Student: The target is the bacterial regulatory protein RecX: MRILHLRQHGELWATVLLEDGTALRCPLSVLTDFGLRKGQELSPSTITALRRESQRWSIRHTALRLIARRMHSQEELRRKLLHRFPAEAELIDSVLEELAQQGYIDDYAYAEAFVRHQIERKAVSPQQLLVALRRRGVAPETAKAVVAAALPEDAIIEQVRRAAERKLRLLQHKDRFQQWRAVAGYLGRCGFPAGLVQRVLREYFSEIPGDTDVA

The starting design is a 72-residue minibinder: MSEELLERMRRVLREGGLRGIGEEAVAEEGASIEDLTEEQASEVVREKFYDLADESDDPEAEDLYDELAEEV

The predicted pose of the binder on its target:
Amino acid sequence: MRILHLRQHGELWATVLLEDGTALRCPLSVLTDFGLRKGQELSPSTITALRRESQRWSIRHTALRLIARRMHSQEELRRKLLHRFPAEAELIDSVLEELAQQGYIDDYAYAEAFVRHQIERKAVSPQQLLVALRRRGVAPETAKAVVAAALPEDAIIEQVRRAAERKLRLLQHKDRFQQWRAVAGYLGRCGFPAGLVQRVLREYFSEIPGDTDVA
Amino acid sequence: MSEELLERMRRVLREGGLRGIGEEAVAEEGASIEDLTEEQASEVVREKFYDLADESDDPEAEDLYDELAEEV
């Protein structure tokens, strides 16, 4: 199959027009790597390789644009790339492995940034952070180390206080028993250690005896 | 474009699917929207949109939810 024309479209792309009327959209770098020229004869296997390398470049380019906007875990990138390239799981995994080897993907650094951002944004428990990191594909040992470093024991009780205070601000029109039930239930669902929950409940609801162990 | 965009978002939240998301978020906290200050309601809604962005596998949906959270 012979190349009739090569036409550049902007800085990154070109069209390779073949004699049978087929038009291939290829990155300029792929054209250069294959040494494509007008009038060149291409075998079917070369055309197949050209399509594969062009698609691989597109996947890599998309991944690098995502990373340029913000840090991603490898699992986050994989999900986003599958959304855009749903038939290309094998190529996506190959690109992600390459990017990880090149240092563009670092799940430990991702986990540190994620945890810091969550703590800045809202009150969070260690358990909530571990669940969120697991969903993002961060290894359990990494997640545990990052969370423990960000929330040492004395910082955890401050998160319990932040959570309780936020909940109380939203329930100012409720009576004290309703407030206590809502806060106790919420703190329990967050997965905070029960001893810390009880300490904070006694601190904010000292007038409610005997029933403060609902957590 | 802070004030004009903010007013448009408030209108959308009250009149459509985005309003339904905001009302659901407030109800999930055990509160009623009429009992919250504008700042408190904004905080609840912002957190909901960030959670929706965090759960999205679609980059365009993630960007939309992040933008909505920042504009509330």

What does the site look like?

Tutor: It is rich in positive charge. Binder E29, E43 and E47 pair with target R166, K167 and R169, while binder L36 and V44 rest against target L170. Binder Y50, D51 and D54 meet target R121, K122 and R136. Binder residues 57 to 63 then reach target R69, R70, R79, K80 and H83. Every structure and binding outcome here comes from prediction, not measurement.

Student: What happens with D35Y, in a binder loop?

Tutor: Predicted affinity is about the same, so the starting design remains the running best. Tyrosine lies against target H173, as aspartate does. Elsewhere, binder D54 loses its salt bridge to target R136, with no evident net cost.

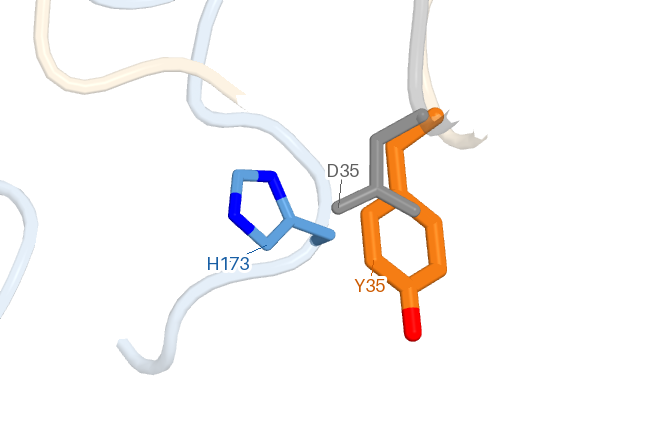
D35Y beside target H173, with the old side chain gray, the new one orange and the target residue blue. These views use one predicted model apiece and draw its polar contacts as dashes; the text follows the consensus of the predictions, so the two can differ.

Student: And Y50W, in the binder's third helix?

Tutor: It is predicted to stabilize the complex, and this candidate becomes the running best. Both rings lie against target R121. The larger indole may offer arginine a broader surface for stacking and cation–pi attraction.

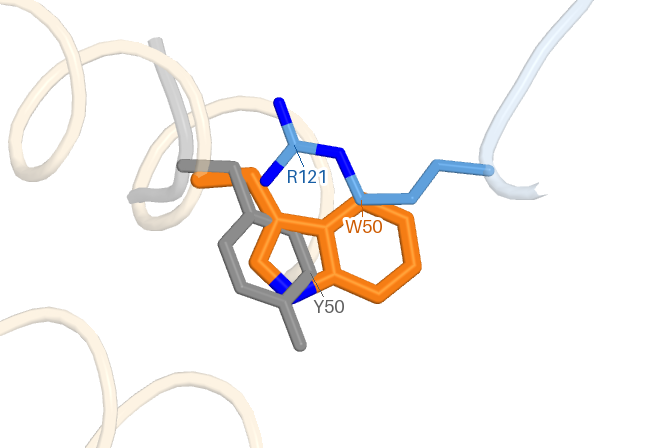
Y50W beside target R121.

Student: With W50 in place, what about Q40I/D63W?

Tutor: Predicted affinity is far lower, and the pair is dropped. In the running best, binder Q40 in the third helix hydrogen-bonds to the backbone of target R169, and binder D63 in the fourth pairs with target R69. The bulky replacements cannot reproduce those interactions, but the candidate has no reliable placement, and neither substitution can be blamed alone.

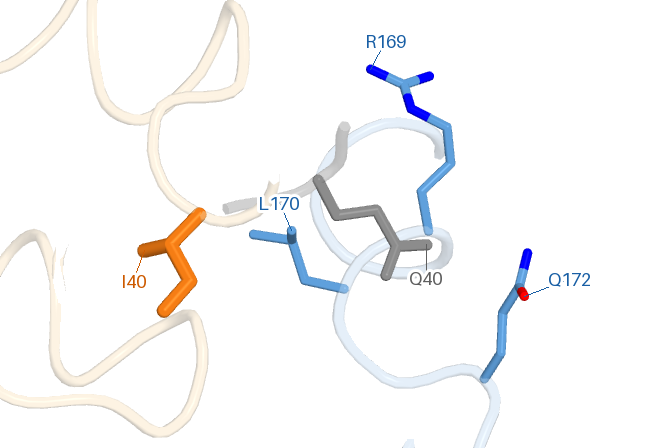
Q40I laid onto the earlier design's pose, with target R169, L170 and Q172.

Student: How does D35S fare?

Tutor: It leaves predicted affinity essentially unchanged and is not kept. Serine stays against target H173 but lacks the hydrogen bond that aspartate makes in the running best, while binder E47 gains packing against target R166. Together with the tyrosine result, this suggests a tolerant position.

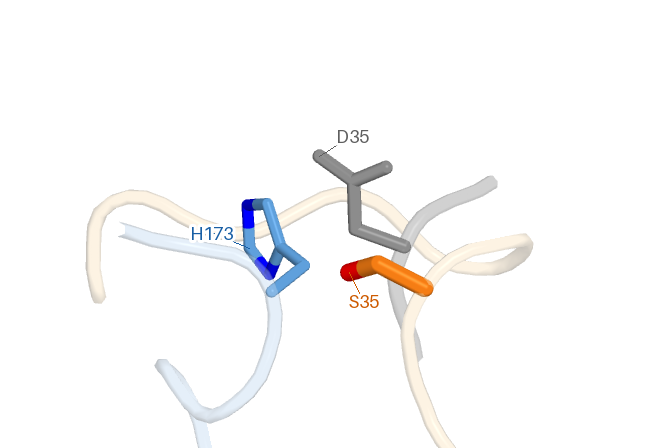
D35S beside target H173.

Student: What about its loop neighbor, with L36D?

Tutor: That is predicted to destabilize the complex severely, so leucine stays. Binder L36 makes a hydrophobic contact with target L170. No dependable bound arrangement emerges with aspartate, plausibly because a charged group gives up water there and gets little in return.

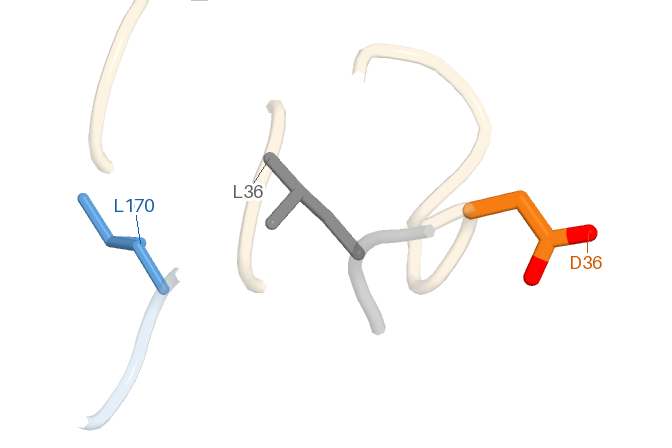
L36D laid onto the earlier design's pose, with target L170.

Student: What does E43K do in the third helix?

Tutor: Predicted affinity decreases sharply, and the running best stands. Binder E43 forms a salt bridge with target R169. Lysine would replace that attraction with repulsion, a likely explanation, although the candidate's position on the target is uncertain.

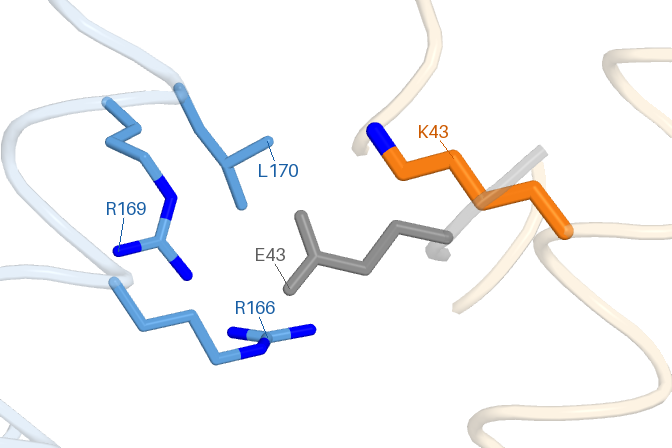
E43K laid onto the earlier design's pose, with target R166, R169 and L170.

Student: And E47D, one helical turn along?

Tutor: It is expected to hurt, so glutamate is retained. Binder E47 pairs with target R166, whereas the aspartate candidate cannot be placed with confidence. Aspartate keeps the charge but is one methylene shorter, so reach may matter, as may its weaker preference for helices.

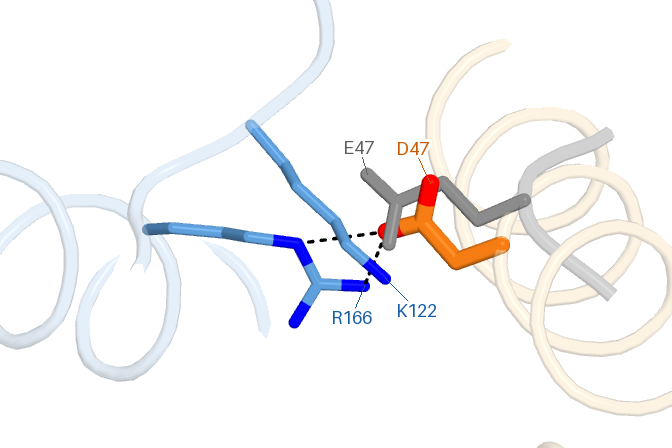
E47D with target K122 and R166.

Student: How does L36V/E62Q compare with the running best?

Tutor: Its predicted affinity is lower, and neither substitution is kept. Valine shortens the side chain that meets target L170. Glutamine removes the charge with which binder E62, in the fourth helix, engages target R70 and K80. Either loss could matter, and there is no trustworthy structure to help separate them.

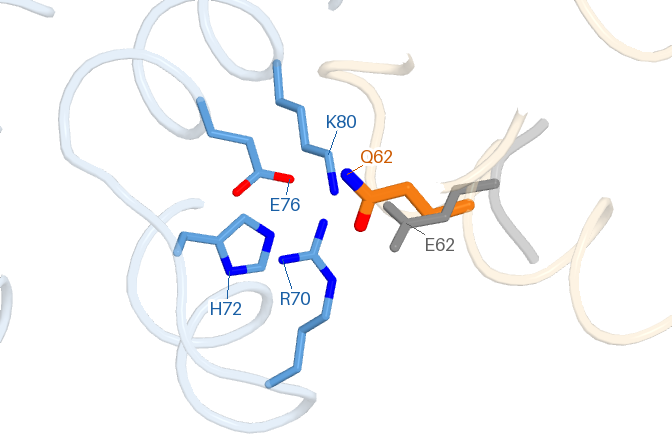
E62Q laid onto the earlier design's pose, with target R70, H72, E76 and K80.

Student: What comes of Q40A/E71A?

Tutor: Predicted affinity increases greatly, and both join W50 in the running best. Binder A40 gives up the hydrogen bond to the backbone of target R169 and only grazes that residue and target L170. Binder position 71, in the fourth helix, has no lasting target contact before or after.

The contacts do not explain the gain. Alanine may favor the helices, or a small residue at 40 may ease the fit, but the credit cannot be divided. The glutamine's hydrogen bond does appear dispensable.

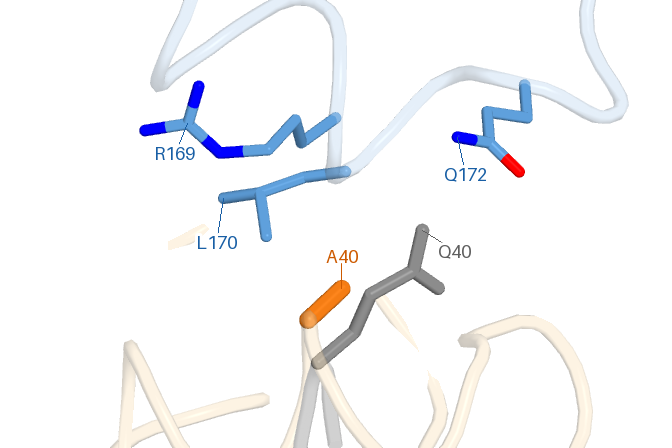
Q40A with target R169, L170 and Q172.

Student: What about G22A, in the binder's second helix?

Tutor: It is expected to help and is carried forward. Neither residue makes a persistent contact with the target, so the effect is probably indirect. Alanine restricts the backbone more than glycine and may steady the helix.

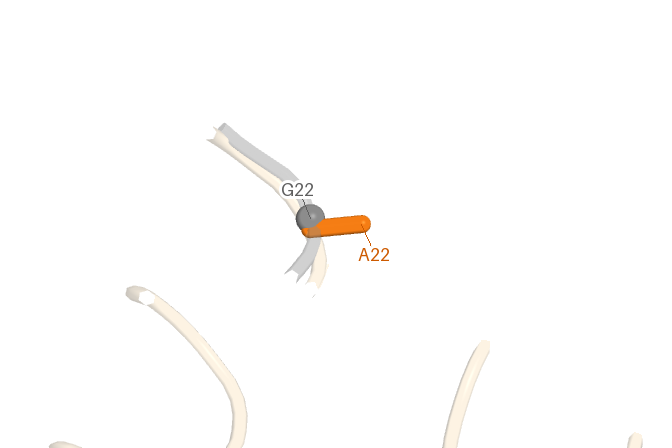
G22A, with no target residue close enough to be drawn.

Student: And D57Y, in the loop after the third helix?

Tutor: Predicted affinity decreases, so aspartate stays. Binder D57 lies against target R79, and tyrosine keeps that contact while adding target H83. The extra surface may be worth less than a negative charge beside arginine.

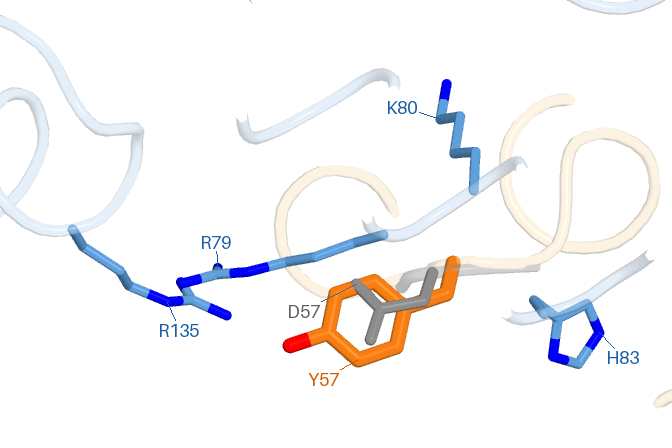
D57Y with target R79, K80, H83 and R135.

Student: Back in the third helix, how does V44E do?

Tutor: It is expected to hurt badly and is discarded. Binder V44 sits against target L170, and with glutamate the prediction settles on no convincing pose. As with L36D, the likely problem is charge on a hydrophobic spot, even though the surrounding target surface is positive.

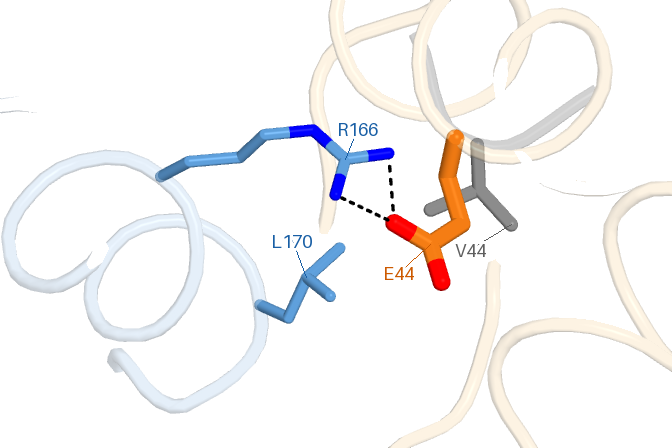
V44E with target R166 and L170.

Student: What is the outcome for D63T?

Tutor: Predicted affinity holds about level, and the running best is unchanged. The salt bridge from binder D63 to target R69 becomes a hydrogen bond from threonine. This particular charge pair seems to offer little over a neutral polar contact.

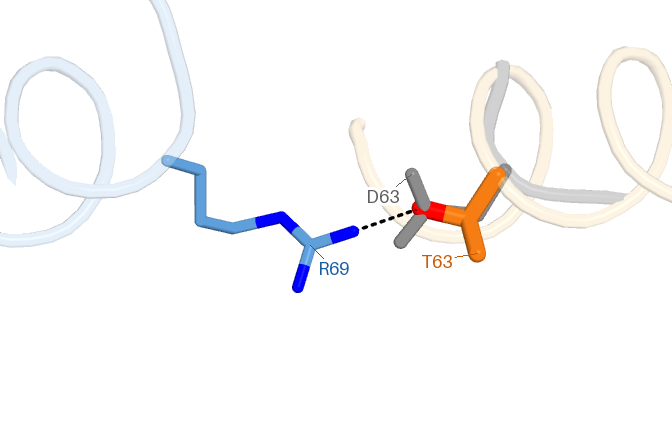
D63T beside target R69.

Student: And the loop substitution D58E?

Tutor: It is predicted to destabilize the complex, so binder D58 remains. Both side chains rest against target H83, leaving no clear explanation in the contacts. The shorter aspartate may better suit the turn into the fourth helix.

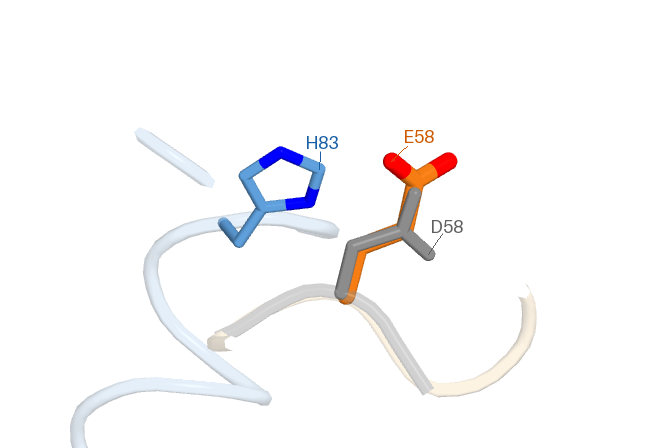
D58E beside target H83.

Student: What happens with W50Y/E55M?

Tutor: Predicted affinity is much lower, and the candidate is set aside. Tyrosine still lies against target R121. In the binder loop, methionine settles against target R135, which glutamate only brushes. Undoing Y50W probably costs something, given its earlier result, and losing a negative charge near arginine may add to it, but E55M is never seen alone.

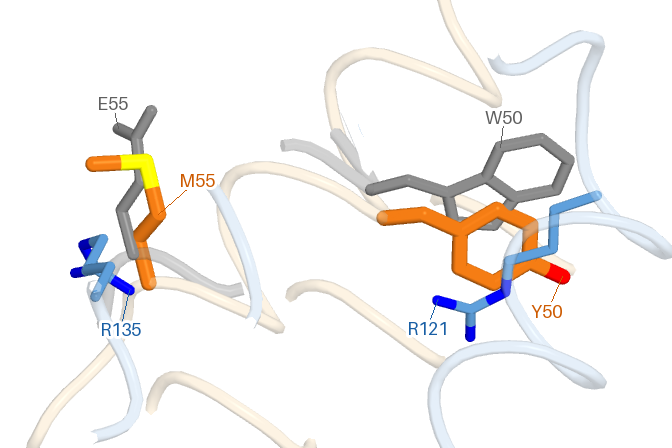
W50Y/E55M with target R121 and R135.

Student: How about A31V/D63N?

Tutor: Predicted affinity is higher, making this the running best. Binder A31, in a loop, has no steady partner on the target, whereas valine lightly touches target L170 and L171. Asparagine gives up the salt bridge to target R69 and keeps only a glancing contact. Valine may extend the hydrophobic patch while the lost charge costs little, as D63T suggests, but neither substitution is isolated.

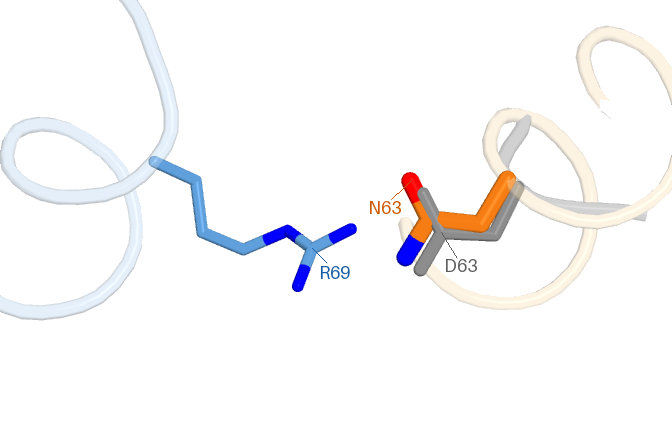
D63N beside target R69.

Student: Which design is best overall?

Tutor: The one carrying G22A/A31V/Q40A/Y50W/D63N/E71A, with a confidently modelled interface and predicted affinity far above the start: MSEELLERMRRVLREGGLRGIAEEAVAEEGVSIEDLTEEAASEVVREKFWDLADESDDPEAENLYDELAEAV

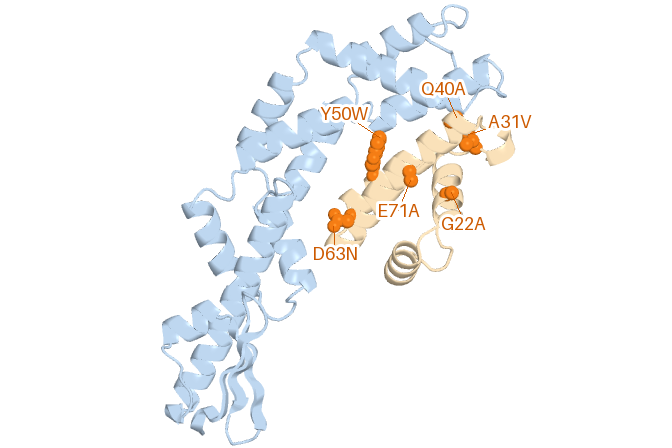
The whole final complex, with the target pale blue, the binder pale orange and the side chains that differ from the start as orange spheres.

Student: So what does this target want from a binder?

Tutor: The predictions favor an acidic face with hydrophobic side chains at particular places. Binder L36 and V44 cover target L170 and do best left nonpolar. Nearby, glutamates at binder 43 and 47 reach target R169 and R166. At binder 50, tryptophan is favored over tyrosine, and it lies against target R121 and K122 in the final model.

That model also pairs binder E29 with target R166 and K167, binder D51 with target K122, and binder D54 with target R121 and R136, though none of these is varied. Further along, aspartates are favored at binder 57 and 58, beside target R79 and H83. Binder P59 meets target L66 and K80, and binder E62 bridges target R70 and K80 despite the like charge of target E76 nearby.

Binder 35 tolerates varied side chains, and 63 accepts small neutral polar ones. Alanine is favored at binder 22, while the alanines at 40 and 71 and the valine at 31 are supported only as parts of paired substitutions. The predictions argue against putting acids on target L170, reversing the charge at binder 43, shortening 47, lengthening 58, or trading the charge at 57 for aromatic bulk.